Biochemist: The target is p18 from Myxoctovirus: MTCIGIHVTASGMRTATKALRLDASEVQRVANLRWAKGRGLADFTGPVEDYLLKSARLFHTTPRLHGRQVWWFGPSKCGSMALVYVELLSRPLWERHLAELAAAQS

The starting nanobody, numbered sequentially along its chain, is: QVQLQESGGGLVEAGGSLRLSCLGSGLTSTLIYVGWFRQAPGKEREFVASILVDDGVTNYADSVKGRFTISRDNAKNTVYLQMSSLKPEDTAVYYCAGARFGEFDVWGQGTQVTVSS

Structural biologist: All the structures and binding effects here are computed predictions, not measurements.

Biochemist: The first step is I to V at position 32 in the binder's CDR1, where isoleucine rests against target S11 and Y85. Should it be avoided?

Structural biologist: Here, yes: predicted binding drops, and the starting design remains the current lead. The variant has no reliably modelled position on the target, so there are no contacts to explain the loss.

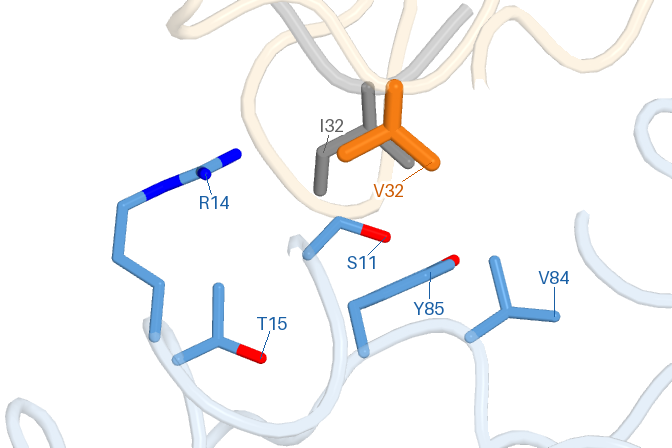
I to V at position 32 near target S11 and Y85, with the old side chain gray, the new one orange and target residues blue. Each close-up shows one of several predicted models, with close polar atoms joined by dashes; only those that persist from model to model count as bonds in the text.

Biochemist: Next is G to M at position 102 in CDR3. Glycine only grazes target S55, F59 and Y85. How does this rank against the current lead?

Structural biologist: Far above it in predicted binding, so M102 is carried forward. Its backbone hydrogen-bonds to target S55, and it nestles against F59, T61, W72 and Y85. The flexible, nonpolar side chain probably fills an aromatic-lined space that glycine leaves empty.

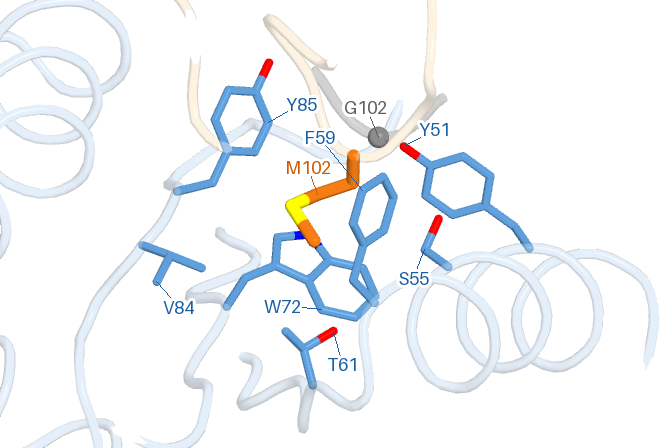
G to M at position 102, with target S55, F59, T61, W72 and Y85.

Biochemist: Binder D54 in CDR2 lies against target T9 and hydrogen-bonds to the backbone of A10. Should I worry about D to Y at position 54?

Structural biologist: Yes, binding is predicted to worsen sharply. Tyrosine touches target A10 without that hydrogen bond, and binder M102 loses its bond to target S55. A bulky ring seems a poor replacement for a compact carboxylate beside the target's backbone.

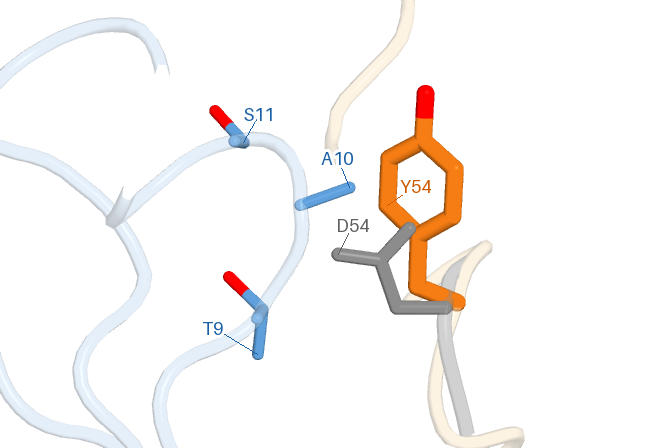
D to Y at position 54, with target T9, A10 and S11.

Biochemist: Now E to P at position 103 in CDR3, where glutamate just brushes target F59. Is that a stronger binder?

Structural biologist: No, it is predicted to be much weaker, and the complex cannot be modelled with confidence. Proline restricts the backbone and lacks an amide hydrogen, so it may distort the loop between binder M102 and F104.

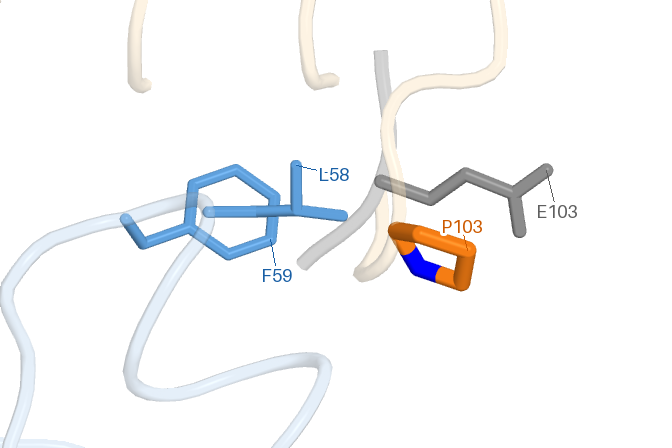
E to P at position 103, with target L58 and F59.

Biochemist: Binder R100, also in CDR3, has only marginal contact with target Y85. Does R to L at position 100 tighten or loosen the modelled complex?

Structural biologist: It loosens it, so arginine stays. Leucine is just as peripheral to target Y85, and the contacts don't explain the difference.

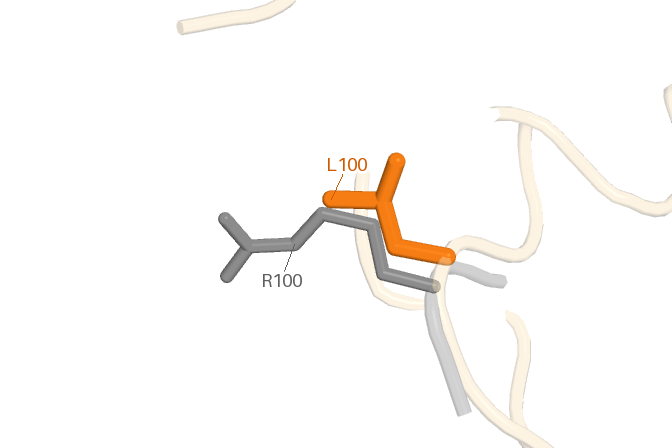
R to L at position 100, with no target residue close enough to be drawn.

Biochemist: This step pairs I to V at position 32 with E to T at position 103. The isoleucine meets target S11 and Y85, and the glutamate skims F59. Should the pair be avoided?

Structural biologist: Yes, predicted binding falls. Both new residues keep the same neighbours, and binder D54 adds contact with target A10. This step alone cannot assign the loss to either substitution.

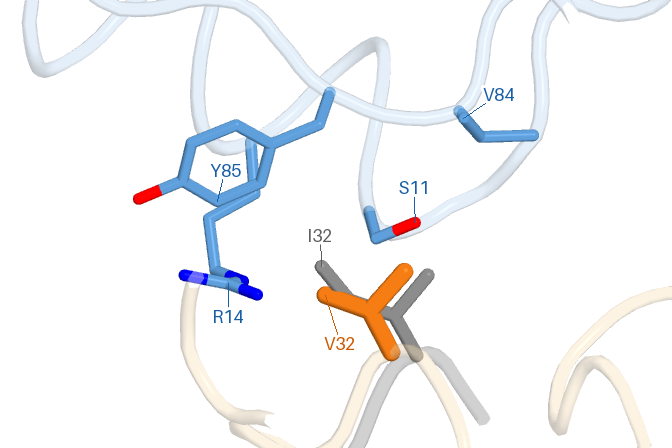
I to V at position 32, with target S11, R14, V84 and Y85.

Biochemist: Then take I to V at position 32 alone, again replacing the residue against target S11 and Y85, now with M102 present. Where does it rank?

Structural biologist: Below the current lead in predicted binding. Valine still reaches both residues, and binder D54 even gains a hydrogen bond to target S11. Being one carbon smaller, valine may fit less snugly in this design. It could also account for the previous step's loss.

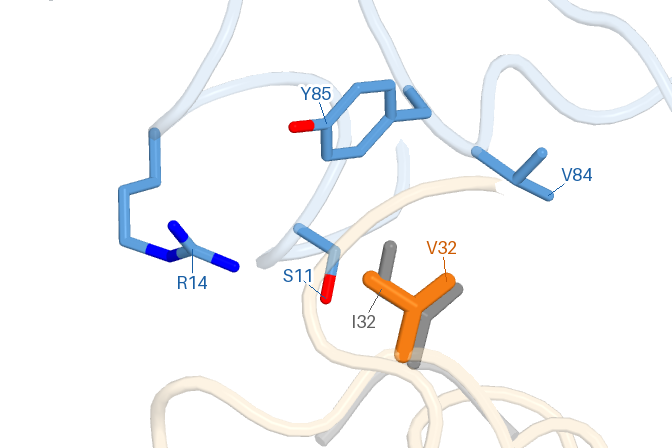
I to V at position 32 as a single substitution, with target S11 and Y85.

Biochemist: Binder Y33 in CDR1 leans on target F59. Should I be concerned about Y to N at position 33?

Structural biologist: Yes, binding is expected to suffer badly, and no dependable arrangement of the complex emerges. A small polar amide probably cannot replace the broad surface that a ring offers to target F59.

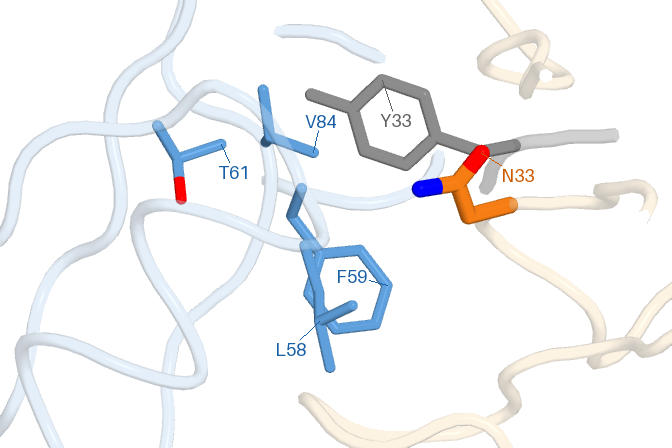
Y to N at position 33, with target L58, F59, T61 and V84.

Biochemist: What about L to V at position 52 in CDR2, where leucine sits against target V84? Is it stronger?

Structural biologist: No, far weaker by prediction. Valine hardly reaches target V84. Binder D54 and D55 shift their contacts, and binder T30 loses a backbone hydrogen bond to target R14. The position appears to need a longer side chain.

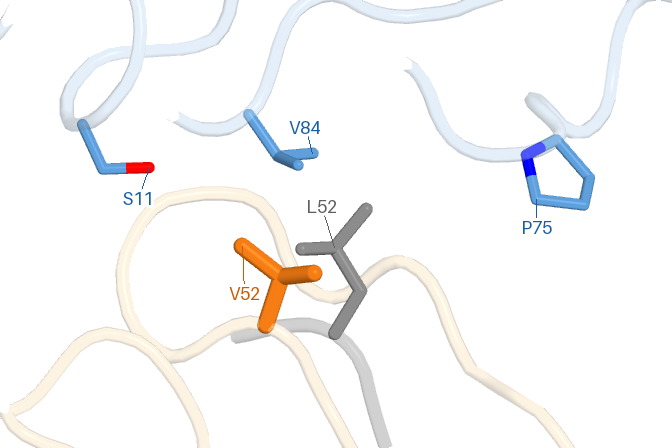
L to V at position 52, with target S11, P75 and V84.

Biochemist: Back to the tyrosine beside target F59. In the model, does Y to V at position 33 tighten or loosen the complex?

Structural biologist: It loosens it greatly, again leaving the binder's placement uncertain. Since both asparagine and valine fare badly, nonpolar character alone seems insufficient, and the ring's size or shape probably matters.

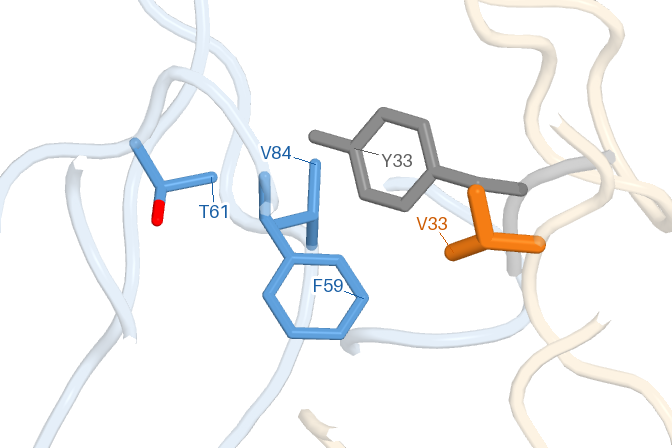
Y to V at position 33, with target F59, T61 and V84.

Biochemist: Should we avoid L to A at position 52, replacing the leucine that contacts target V84?

Structural biologist: Yes, predicted binding declines. Alanine makes no lasting contact with the target, and binder D55 loses its contact with target S76 and a hydrogen bond to the K77 backbone. That again suggests reach matters. However, alanine costs less than valine, so length isn't everything; valine's branching near the backbone may add a penalty.

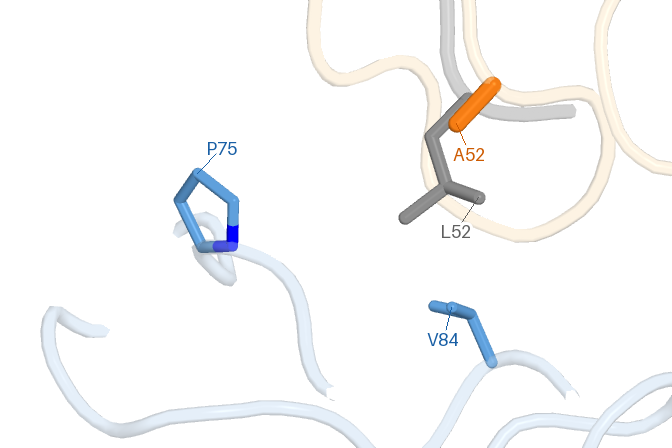
L to A at position 52, with target P75 and V84.

Biochemist: Next is D to T at position 54, replacing the aspartate that touches target T9 and bonds to the A10 backbone. How does it rank?

Structural biologist: Below the current lead in the predictions, though by less than tyrosine. Threonine touches target A10 without the hydrogen bond, and binder D55 again loses its S76 contact and that K77 bond. Being small and polar is apparently not enough; the carboxylate itself seems useful.

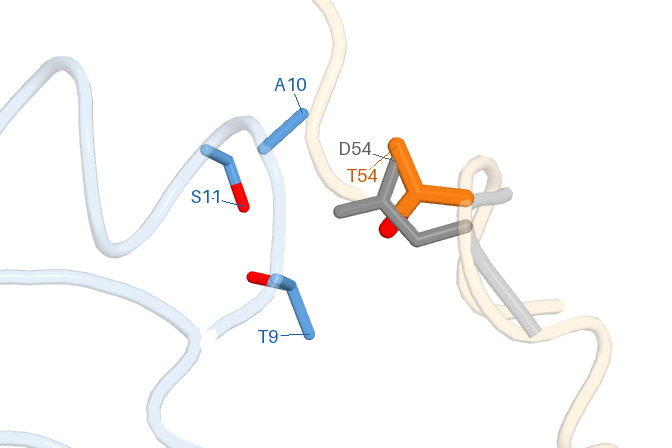
D to T at position 54, with target T9, A10 and S11.

Biochemist: Binder F104 in CDR3 lies across target L58 and F59. Might F to Y at position 104 wreck binding?

Structural biologist: No, it is predicted to enhance it, and Y104 joins the current lead. The ring keeps the same partners on the target helix. No new hydrogen bond to the target appears, so the contacts leave the hydroxyl's benefit unexplained.

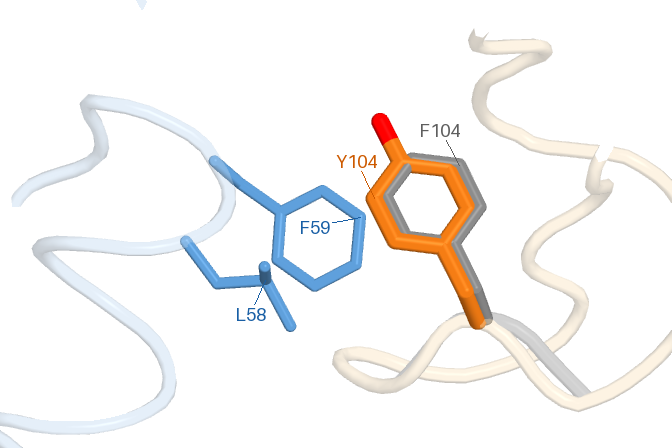
F to Y at position 104, with target L58 and F59.

Biochemist: Now Y to F at position 33 together with L to R at position 52. The old residues touch target F59 and V84, respectively. Is this variant stronger?

Structural biologist: Yes, it is predicted to be stronger, and both substitutions are carried forward. Binder F33 contacts target F59 and V84, while R52 keeps the V84 contact and hydrogen-bonds to the backbone of target P75. Binder D54 gains bonds to target T9 and the S11 backbone, but loses one to H7. Binder D55 and M102 also give up hydrogen bonds, to the target's K77 backbone and S55.

Phenylalanine preserves the ring, and arginine offers a long nonpolar stem with a tip that donates hydrogen bonds. Both fit the earlier patterns, but neither can be credited separately.

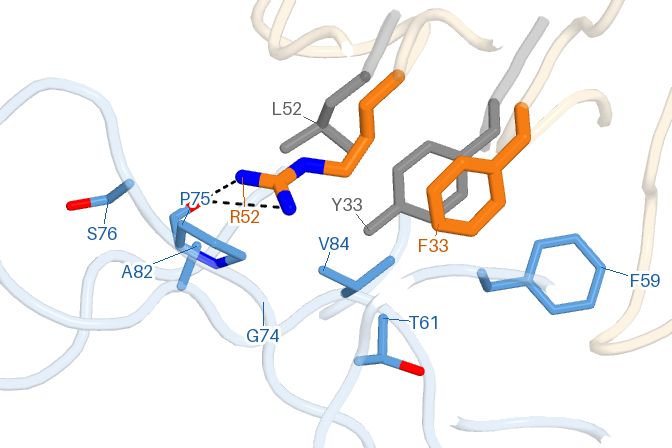
L to R at position 52 and Y to F at position 33, with target F59, P75 and V84.

Biochemist: In this new lead, isoleucine still meets target S11 and Y85. Does I to V at position 32 tighten or loosen things?

Structural biologist: Neither; predicted binding is about the same, and I32 stays. Valine keeps both contacts. Its earlier cost evidently depends on the surrounding design, perhaps because the updated interface relies less on this side chain.

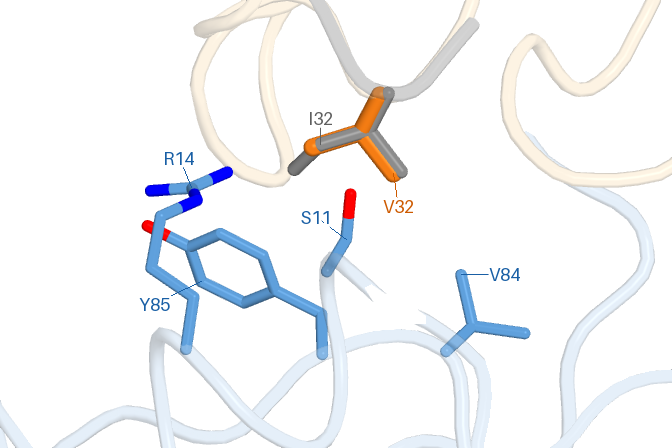
I to V at position 32 in the updated design, with target S11, R14, V84 and Y85.

Biochemist: Next come T to Q at position 30 in CDR1 and E to L at position 103. The old residues only skirt target R14 and F59, respectively. Should this pair be avoided?

Structural biologist: Not necessarily; it is predicted to be neutral, and the current lead is unchanged. Both new residues remain at the fringe. Position 103 tolerates leucine in this pairing, suggesting that proline's problem is its backbone rather than the lost charge.

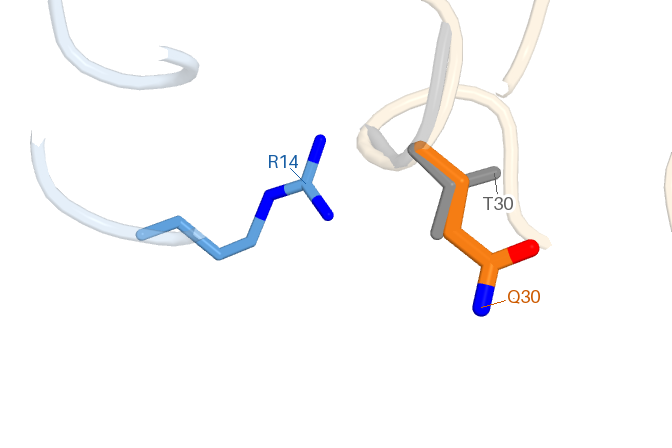
T to Q at position 30, with target R14.

Biochemist: Binder F101 in CDR3 makes only glancing contact with target F59 and Y85. How does F to G at position 101 rank?

Structural biologist: Above the current lead in predicted binding, so G101 is kept. Glycine is similarly marginal, and binder M102 loses contact with target T61, so the contacts don't explain the gain. Glycine may let the loop settle more comfortably.

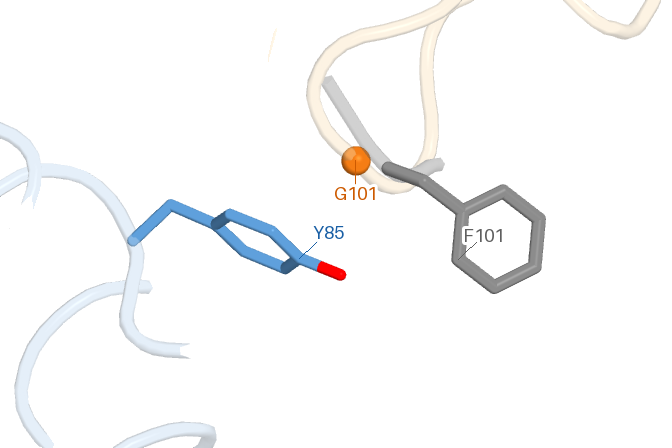
F to G at position 101, with target Y85.

Biochemist: Which design is best overall?

Structural biologist: That last one, which differs from the start by F33, R52, G101, M102 and Y104. It has a confidently modelled interface and far better predicted binding: QVQLQESGGGLVEAGGSLRLSCLGSGLTSTLIFVGWFRQAPGKEREFVASIRVDDGVTNYADSVKGRFTISRDNAKNTVYLQMSSLKPEDTAVYYCAGARGMEYDVWGQGTQVTVSS

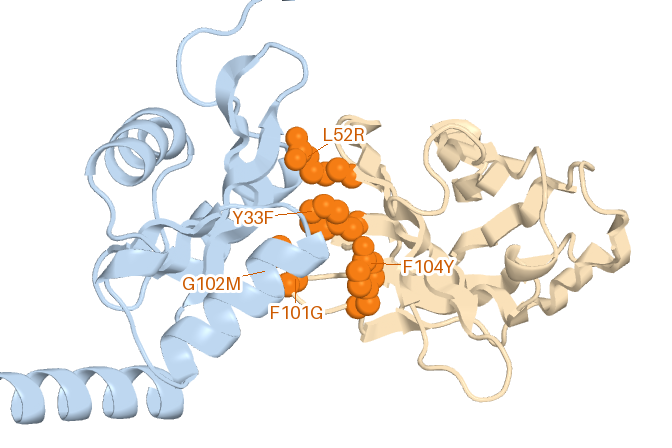
The final complex, with the target pale blue, the binder pale orange and the side chains that differ from the start as orange spheres.

Biochemist: So what does this target want from a binder?

Structural biologist: The predictions favor nonpolar coverage of target F59 and its surroundings. The largest gain comes from binder M102, which ends up against target S55, F59, W72 and Y85. They also favor an aromatic ring at binder position 33 against target F59 and V84, and tyrosine at 104 against L58 and F59. Binder A99 adds contact with target F59, and framework F37 and F47 meet target L58 and H60, though these positions are untested.

In CDR2, they favor a long side chain at 52 that reaches target V84, with arginine also bonding to the P75 backbone in the design containing F33. Aspartate at 54 supplies hydrogen bonds to target T9 and S11. Elsewhere in the binder, isoleucine is the safer choice at 32, and glycine is preferred to phenylalanine at 101.

They argue against small nonaromatic residues at binder position 33, short ones at 52, tyrosine or threonine at 54, leucine at 100 and proline at 103.